The site posed a problem of mixed chemistry. It lay mostly along helices where acidic and basic side chains sat close together around a few hydrophobic ones, so a binder had to cover the greasy surface while meeting a patchwork of charges. The target was a tetratricopeptide repeat protein from a Planctomycetota bacterium, possibly a single domain of it, and the binder was an antibody Fv. All structures and outcomes here were computed, not measured, with each effect reflecting how favorably the modelled interface was rated.

Target sequence: MFQKALEGRNDSTREVAEVRVLMARCLTQMGEPDKAASELKDVQPRLSPQDAELVKEFETAWREVEDTKRLGKDEIERRRATARADKN

Starting design: VH: QVQLQQSGAELMKPGASVKISCKATGYYIRFYYMEWVKQRPGHGLEWIGEIRPSDGSTHYNEKFKGKATFTADKSSNTAYMQLSSLTSEDSAVYYCARLGFDFDVPFDYWGQGTSVTVSS VL: DIKMTQSPSSMYASLGERVTITCKASQDINDWLNWFQQKPGKSPKTLIYRASNLMDGVPSRFSGSGSGQDYSLTISSLEYEDMGIYYCLQSLSLPYTFGSGTKLEIK

A model of the two together, with the target as the first chain:
Amino acid sequence: MFQKALEGRNDSTREVAEVRVLMARCLTQMGEPDKAASELKDVQPRLSPQDAELVKEFETAWREVEDTKRLGKDEIERRRATARADKN
Amino acid sequence: QVQLQQSGAELMKPGASVKISCKATGYYIRFYYMEWVKQRPGHGLEWIGEIRPSDGSTHYNEKFKGKATFTADKSSNTAYMQLSSLTSEDSAVYYCARLGFDFDVPFDYWGQGTSVTVSS
Amino acid sequence: DIKMTQSPSSMYASLGERVTITCKASQDINDWLNWFQQKPGKSPKTLIYRASNLMDGVPSRFSGSGSGQDYSLTISSLEYEDMGIYYCLQSLSLPYTFGSGTKLEIK
């Protein structure tokens, strides 16, 4: 669905970047974090520093990839338990 | 072309503090973790910790809590590590290194190293 | 903390010899094992990530293998440019921890 939107559109750079960020979030939830990371890597040079909302969405998508690839479910729980202990 | 350029060698007295810079070119630091590594002669490599420049979040190796402090300046594309209360055990080469974007490759680019020598 | 036991600490080998360096983790690290090379006077260079994947530009004579707690780096035919110190690193969990290093010297 998002792939076809990218192929058939004569859109602004900003609209294309937004669709690719949304695609990355979907790919991560579908269990394809490597593809999500590839999409985000291609988007990264196109981000305008002044577009705070899109940068924030990008960073959110990037963190979702991190959680899936780097930390995993068991590791996320271990870190949450450590964070609760540090708060006392 | 990604490069990590570190500040020059430092000769320091015990009890002083030093701040090492790591200037990135070829990418924006806000989208990558920056890692810090210590190398003492004959002692191999030690992971000091990391910073996520986008929000300043840090993780420190417990061994270096209170010794090392990470900061980052997104506008100058530069990460920093401060070492406090220097002793002879802090004499080492210190590296910054970038965590790969997809998180599979730790340390995909390394800085050239900063030698810190603490003299008596 | 996950402890990495690297062996040998140093070795001498001849040109063309097969060289194997090992790392043992104190617990299962699920292939989150990486190998680095440091030549004299230089920064470390990443050779292998996720146990067996070569970085771009690393010669094919380098290979990584292993699983669970036990991992190896193999140089199939040693060359002069391979002299240096080799380190493993586990990147499964924080703090990341290195092996103690293996100094490889040519006879």

Residues are numbered sequentially along each chain, not by an antibody convention. Each trial was made on the baseline, the best design up to that point.

## Trial 1: heavy-chain 28, light-chain 30 and 32

Heavy-chain Y28E was combined with light-chain N30Y/W32Y. Heavy-chain Y28 only grazed target Q44, and neither light-chain residue had a consistent contact.

The predicted effect was strongly negative, and the variant had no reliable binding pose. The sparse original contacts did not explain this, and no single edit could be blamed.

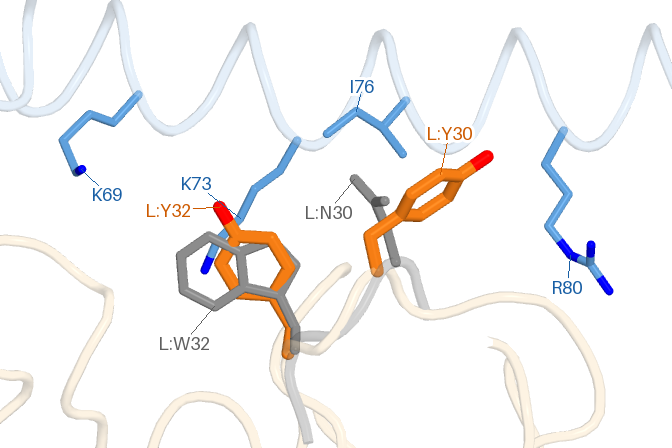
Light-chain N30Y/W32Y is shown with target K69, K73, I76 and R80, with old side chains in gray, new ones in orange and target residues in blue. Dashes in these pictures mark polar contacts in a single prediction; some don't hold up in repeat predictions, and the text doesn't count them.

## Trial 2: heavy-chain 32, 54 and 103

The edits were heavy-chain Y32K/S54N/F103K. Y32 brushed target W62 and S54 brushed target E59, while F103, in CDR-H3, packed against target W62, V65, E66 and R70.

Together they had a large negative predicted effect, leaving the complex without a dependable pose. Putting a charge where a ring had covered hydrophobic surface was a plausible cause, though the other edits may have contributed.

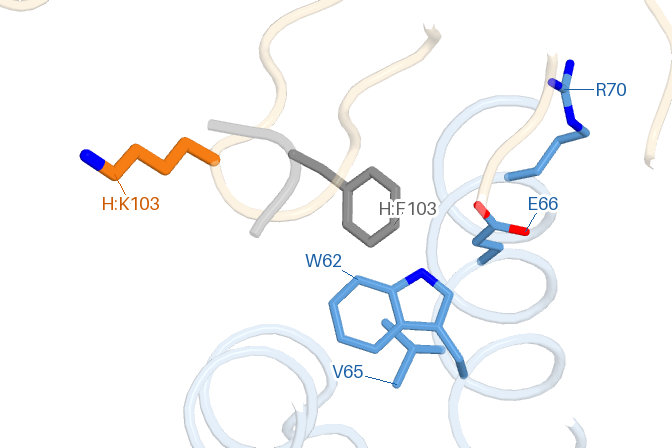
Heavy-chain F103K is shown with target W62, V65, E66 and R70.

## Trial 3: heavy-chain 28

Heavy-chain Y28R replaced the CDR-H1 tyrosine that lay at the edge of the interface, just reaching target Q44.

The predicted effect was neutral, and the baseline was kept. The arginine hydrogen-bonded to the backbone of target Q44 and L47. Such exposed bonds compete with water, which may be why they brought no clear gain.

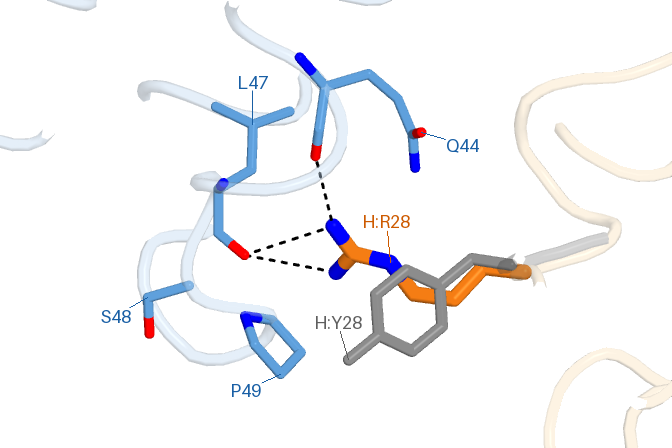
Heavy-chain Y28R is shown with target Q44, L47, S48 and P49.

## Trial 4: heavy-chain 102

Heavy-chain D102E lengthened an acidic CDR-H3 side chain by one methylene. The aspartate's contact was a backbone hydrogen bond with target K69.

For so conservative an edit, the predicted effect was sharply negative. The glutamate kept that bond and added packing against target A37, so the contacts did not account for the drop. The shorter side chain may have suited the loop's shape better.

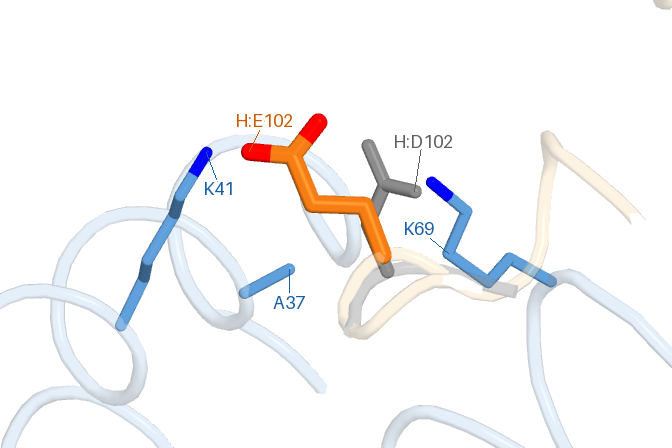
Heavy-chain D102E is shown with target A37, K41 and K69.

## Trial 5: heavy-chain 55 and 101, light-chain 94

This trial joined heavy-chain D55S/F101M to light-chain L94I. D55 formed a salt bridge with target R63. F101 packed against target L40, K41, F58 and W62 and made a backbone hydrogen bond with W62, while L94 had only a glancing contact with target R70.

The predicted effect was heavily negative, and no trustworthy pose emerged. Serine could not supply the charge facing target R63, and methionine lacked a flat ring for packing. Either loss could have mattered.

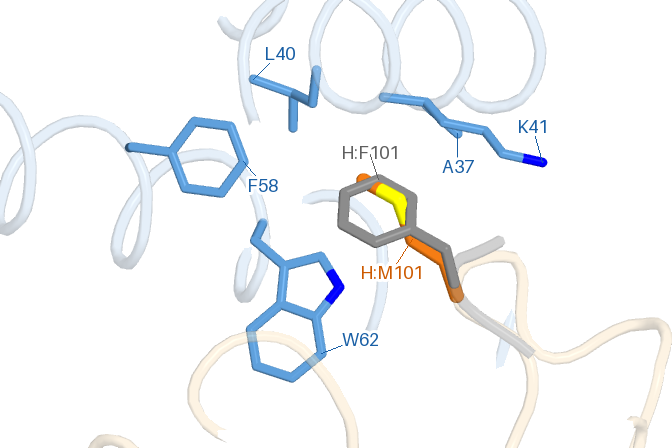
Heavy-chain F101M, with the variant laid onto the earlier design's pose, is shown with target A37, L40, K41, F58 and W62.

## Trial 6: heavy-chain 28, 31 and 101

Heavy-chain Y28T/F31I/F101W changed the peripheral tyrosine beside target Q44 and two well-packed phenylalanines. F31 lay against target Q44, L47, V55 and F58, and F101 against target L40, K41, F58 and W62.

A large negative predicted effect followed, with no settled pose. Both replacements for phenylalanine were hydrophobic, so a shape mismatch seemed possible, with isoleucine covering less surface and tryptophan needing more room. Neither was tested alone.

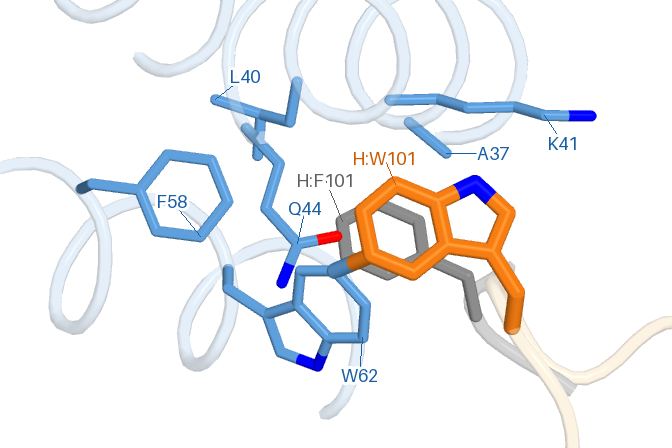
Heavy-chain F101W is shown with target A37, L40, K41, Q44, F58 and W62.

## Trial 7: heavy-chain 30, 33 and 50

The edits were heavy-chain R30F/Y33R/E50R. R30 formed a salt bridge with target E59, and E50 with target R70. Y33 packed against target W62 and E66 and hydrogen-bonded to the latter.

The predicted effect was strongly negative, and the binder could not be placed with confidence. The edits removed complementary charges and brought new arginines near target R70, so repulsion was a reasonable suspect, though their shares could not be separated.

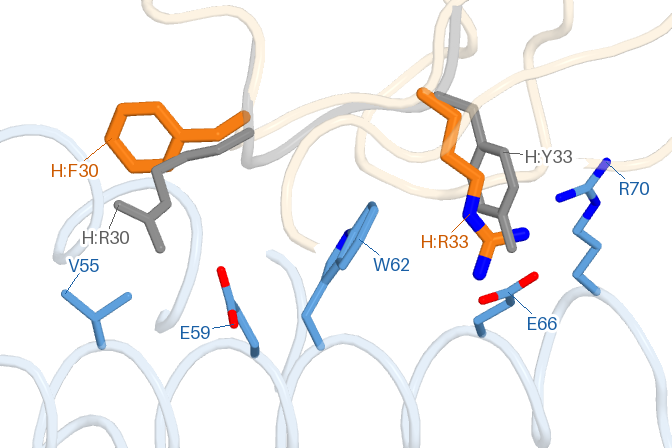
Heavy-chain Y33R/R30F, with the variant laid onto the earlier design's pose, is shown with target V55, E59, W62, E66 and R70.

## Trial 8: heavy-chain 103

Heavy-chain F103G removed the side chain that rested on target W62, V65, E66 and R70.

On its own, this edit had a severely negative predicted effect and left no reliable pose. Glycine would leave that surface uncovered and could loosen CDR-H3. Together with the lysine variant in trial 2, this suggested that the position needed a large hydrophobic side chain.

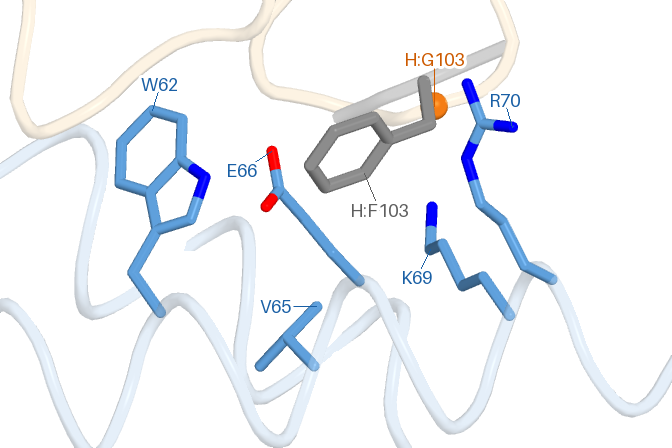
Heavy-chain F103G is shown with target W62, V65, E66, K69 and R70.

## Trial 9: heavy-chain 52

Heavy-chain R52W altered a CDR-H2 residue in mixed surroundings. The arginine packed against target W62 and R63 and formed a salt bridge with target E66, but sat close to the like charge of R63.

The predicted effect was negative by a wide margin, with no convincing pose. The salt bridge and the arginine's flexible reach were probably worth more than any relief from repulsion. A bulky, rigid indole may also have fitted poorly.

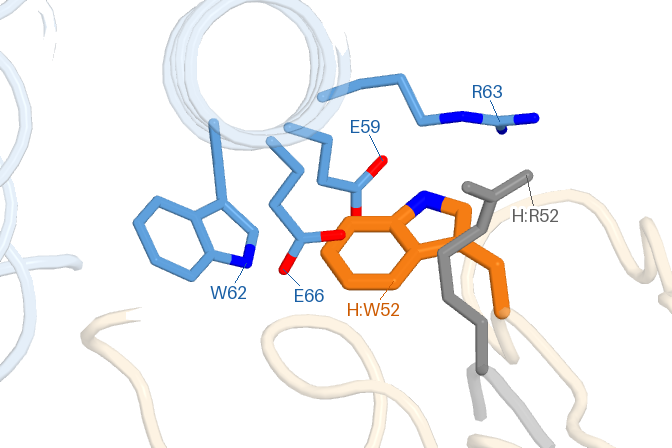
Heavy-chain R52W is shown with target E59, W62, R63 and E66.

## Trial 10: heavy-chain 32 and 55, light-chain 94

Heavy-chain Y32K/D55E was paired with light-chain L94V. D55 held the salt bridge to target R63, whereas Y32 and L94 only skimmed target W62 and R70, respectively.

Here the predicted effect was strongly negative, and the pose became uncertain. Heavy-chain Y32K had also been present in trial 2, hinting that lysine was unwelcome there, but it was never isolated and the contacts offered no clear explanation.

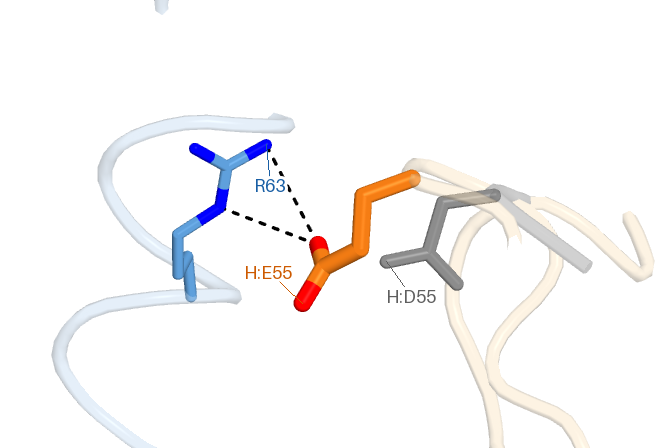
Heavy-chain D55E is shown with target R63.

## Trial 11: heavy-chain 33 and 55, light-chain 96

Heavy-chain Y33F/D55E came with light-chain Y96W. Y33 packed against target W62 and E66 and hydrogen-bonded to E66, D55 paired with target R63, and Y96 hydrogen-bonded to target R70.

The predicted effect was negative, though less drastically than in trial 10. Heavy-chain F33 kept the packing without the hydrogen bond, and heavy-chain E55 kept the salt bridge. Light-chain W96 lost its hydrogen bond and scarcely reached target R70. Losing the tyrosine hydroxyls may have been costly, but the cost could not be assigned to either one.

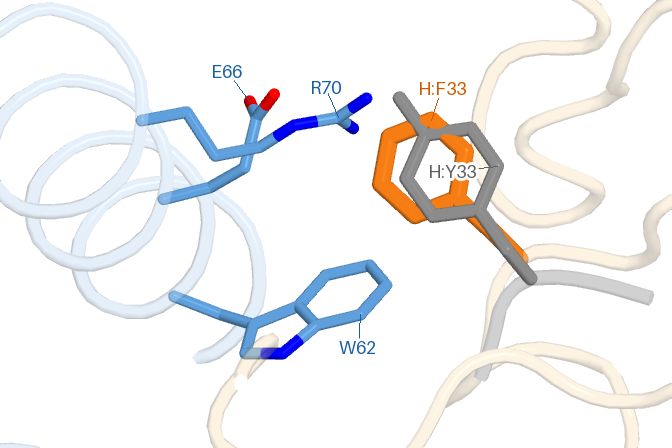
Heavy-chain Y33F is shown with target W62, E66 and R70.

## Trial 12: heavy-chain 104

Heavy-chain D104Y replaced a CDR-H3 aspartate that formed a salt bridge with target K69 while lying near the like charge of target D34.

The result was a large negative predicted effect and no dependable pose. Pairing with the lysine apparently outweighed the nearby repulsion, and the tyrosine's bulk may have added to the penalty.

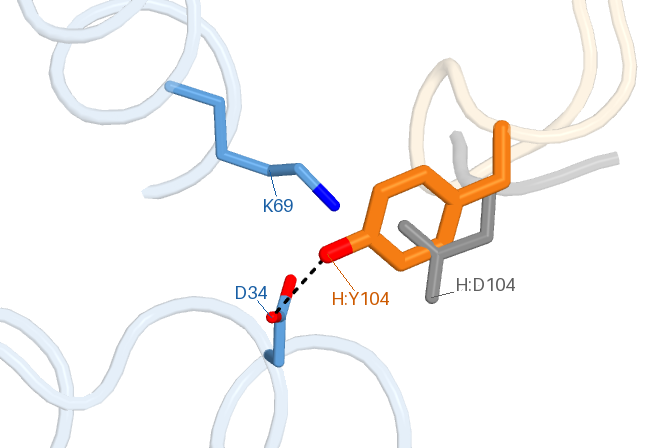
Heavy-chain D104Y is shown with target D34 and K69.

## Trial 13: heavy-chain 99 and 101, light-chain 93

The edits were heavy-chain L99E/F101Y and light-chain S93A. L99 made marginal contact with target R70, F101 packed against target L40, K41, F58 and W62, and S93 had no regular partner.

Their joint predicted effect was strongly negative, again without a credible pose. A charge at the base of CDR-H3 might have disturbed the loop, or the added hydroxyl might have crowded its packing. The trial could not distinguish these possibilities.

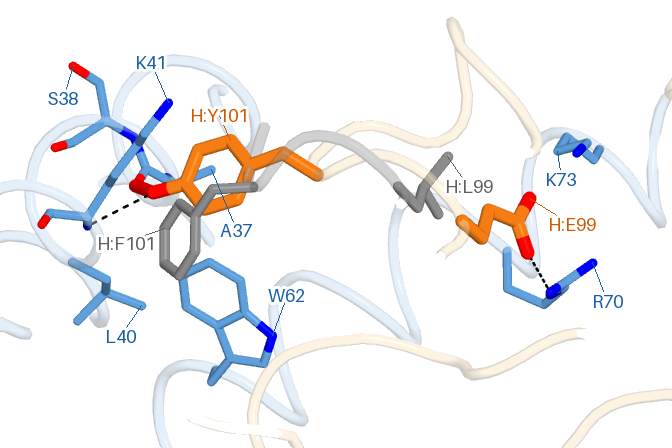
Heavy-chain F101Y/L99E is shown with target A37, S38, L40, K41, W62, R70 and K73.

## Trial 14: heavy-chain 32 and 33, light-chain 32

Heavy-chain Y32G/Y33F was combined with light-chain W32Y. Heavy-chain Y32 grazed target W62, and Y33 packed against target W62 and E66, with a hydrogen bond to E66. Light-chain W32 had no consistent contact.

The predicted effect was positive, and all three edits entered the baseline. Heavy-chain G32 lightly touched target W62 and E66, heavy-chain F33 packed against E66 alone, and light-chain Y32 now packed against target K73.

Elsewhere on the heavy chain, R30 gained packing with target E59, R52 a salt bridge to target D67, and S54 a hydrogen bond to target R63. R52 stopped packing against target W62, while F101 lost its packing with target L40 and its backbone bond with W62.

This pattern suggested a shift in how the Fv sat, perhaps allowed by the room that glycine freed. No edit could be credited individually, and both heavy-chain Y33F and light-chain W32Y had appeared in unfavorable combinations earlier.

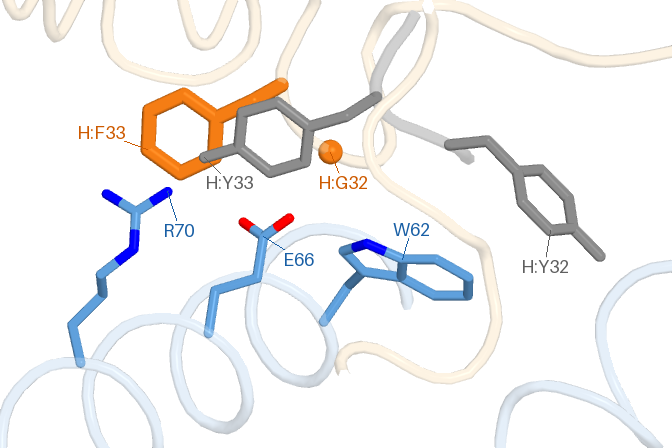
Heavy-chain Y33F/Y32G is shown with target W62, E66 and R70.

## Trial 15: light-chain 91

Light-chain S91D changed a CDR-L3 serine that made a backbone hydrogen bond with target K73.

This single edit had a positive predicted effect and was carried forward. The aspartate retained the backbone bond and added a salt bridge to the same lysine, while heavy-chain F33 gained packing against target R70. The likely reason was that a short acidic side chain complemented a positive charge already held within reach.

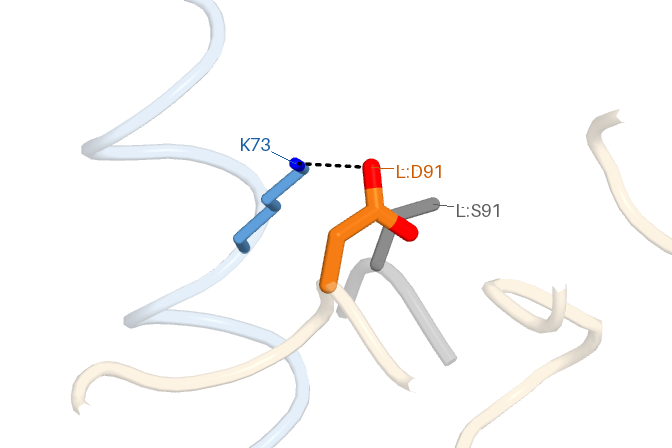
Light-chain S91D is shown with target K73.

## Trial 16: heavy-chain 31, 101 and 104

The edits were heavy-chain F31I/F101Y/D104V. In the current baseline, F31 packed against target L47, F58, E59 and W62, and F101 against target Q44 and W62. D104 still paired with target K69, close to target D34.

The predicted effect was negative, and the baseline stood. On the heavy chain, I31 no longer reached target L47, and V104 gave up the salt bridge, barely meeting target K69. Y101 kept its packing and added a hydrogen bond to target Q44.

Among the other heavy-chain residues, G32 gained a backbone bond with target E66, and D102 gained packing with target K41 and a backbone bond with target K69. F33 lost its packing with target E66 and R70, as did F103 with target A37. The lost salt bridge, which echoed trial 12, and the thinner packing probably outweighed the new contacts.

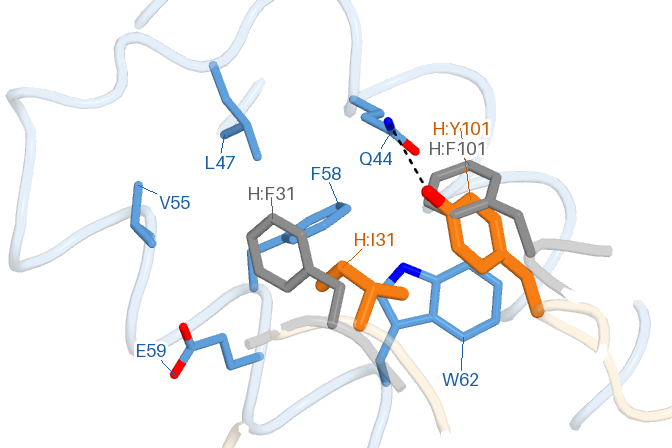
Heavy-chain F31I/F101Y is shown with target Q44, L47, V55, F58, E59 and W62.

## The final design

The best design was the one from trial 15, carrying heavy-chain Y32G/Y33F and light-chain W32Y/S91D. Its predicted interface was better than the starting design's and was modelled with moderate confidence.

Final sequence: VH: QVQLQQSGAELMKPGASVKISCKATGYYIRFGFMEWVKQRPGHGLEWIGEIRPSDGSTHYNEKFKGKATFTADKSSNTAYMQLSSLTSEDSAVYYCARLGFDFDVPFDYWGQGTSVTVSS VL: DIKMTQSPSSMYASLGERVTITCKASQDINDYLNWFQQKPGKSPKTLIYRASNLMDGVPSRFSGSGSGQDYSLTISSLEYEDMGIYYCLQDLSLPYTFGSGTKLEIK

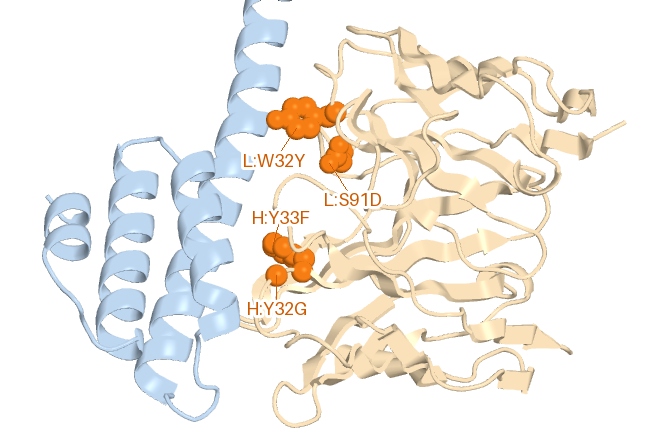
The whole final complex is shown with the target in pale blue, the binder in pale orange and the side chains that differ from the start as orange spheres.

## What the target wanted

The predictions favored aromatic cover around target W62, supplied by phenylalanines at heavy-chain 31, 101 and 103. The evidence was clearest for 103, which also covered target V65, since the other two were only edited in combination.

Around that patch, they favored matched charges. Single edits supported arginine at heavy-chain 52, facing target E66 and D67, and aspartate at heavy-chain 102, heavy-chain 104 and light-chain 91, facing target K41, K69 and K73, respectively. Heavy-chain D55 met target R63, and heavy-chain E50 and light-chain Y96 met target R70, though these were less directly tested. Glycine and phenylalanine at heavy-chain 32 and 33, with tyrosine at light-chain 32, were favored as a set.

The predictions argued against stripping the ring from heavy-chain 103, lengthening heavy-chain D102, or trading a salt bridge for an aromatic side chain, even where a like charge lay nearby. Extra hydrogen bonds at the rim brought no clear benefit, whereas placing an acid beside an already contacted target lysine did.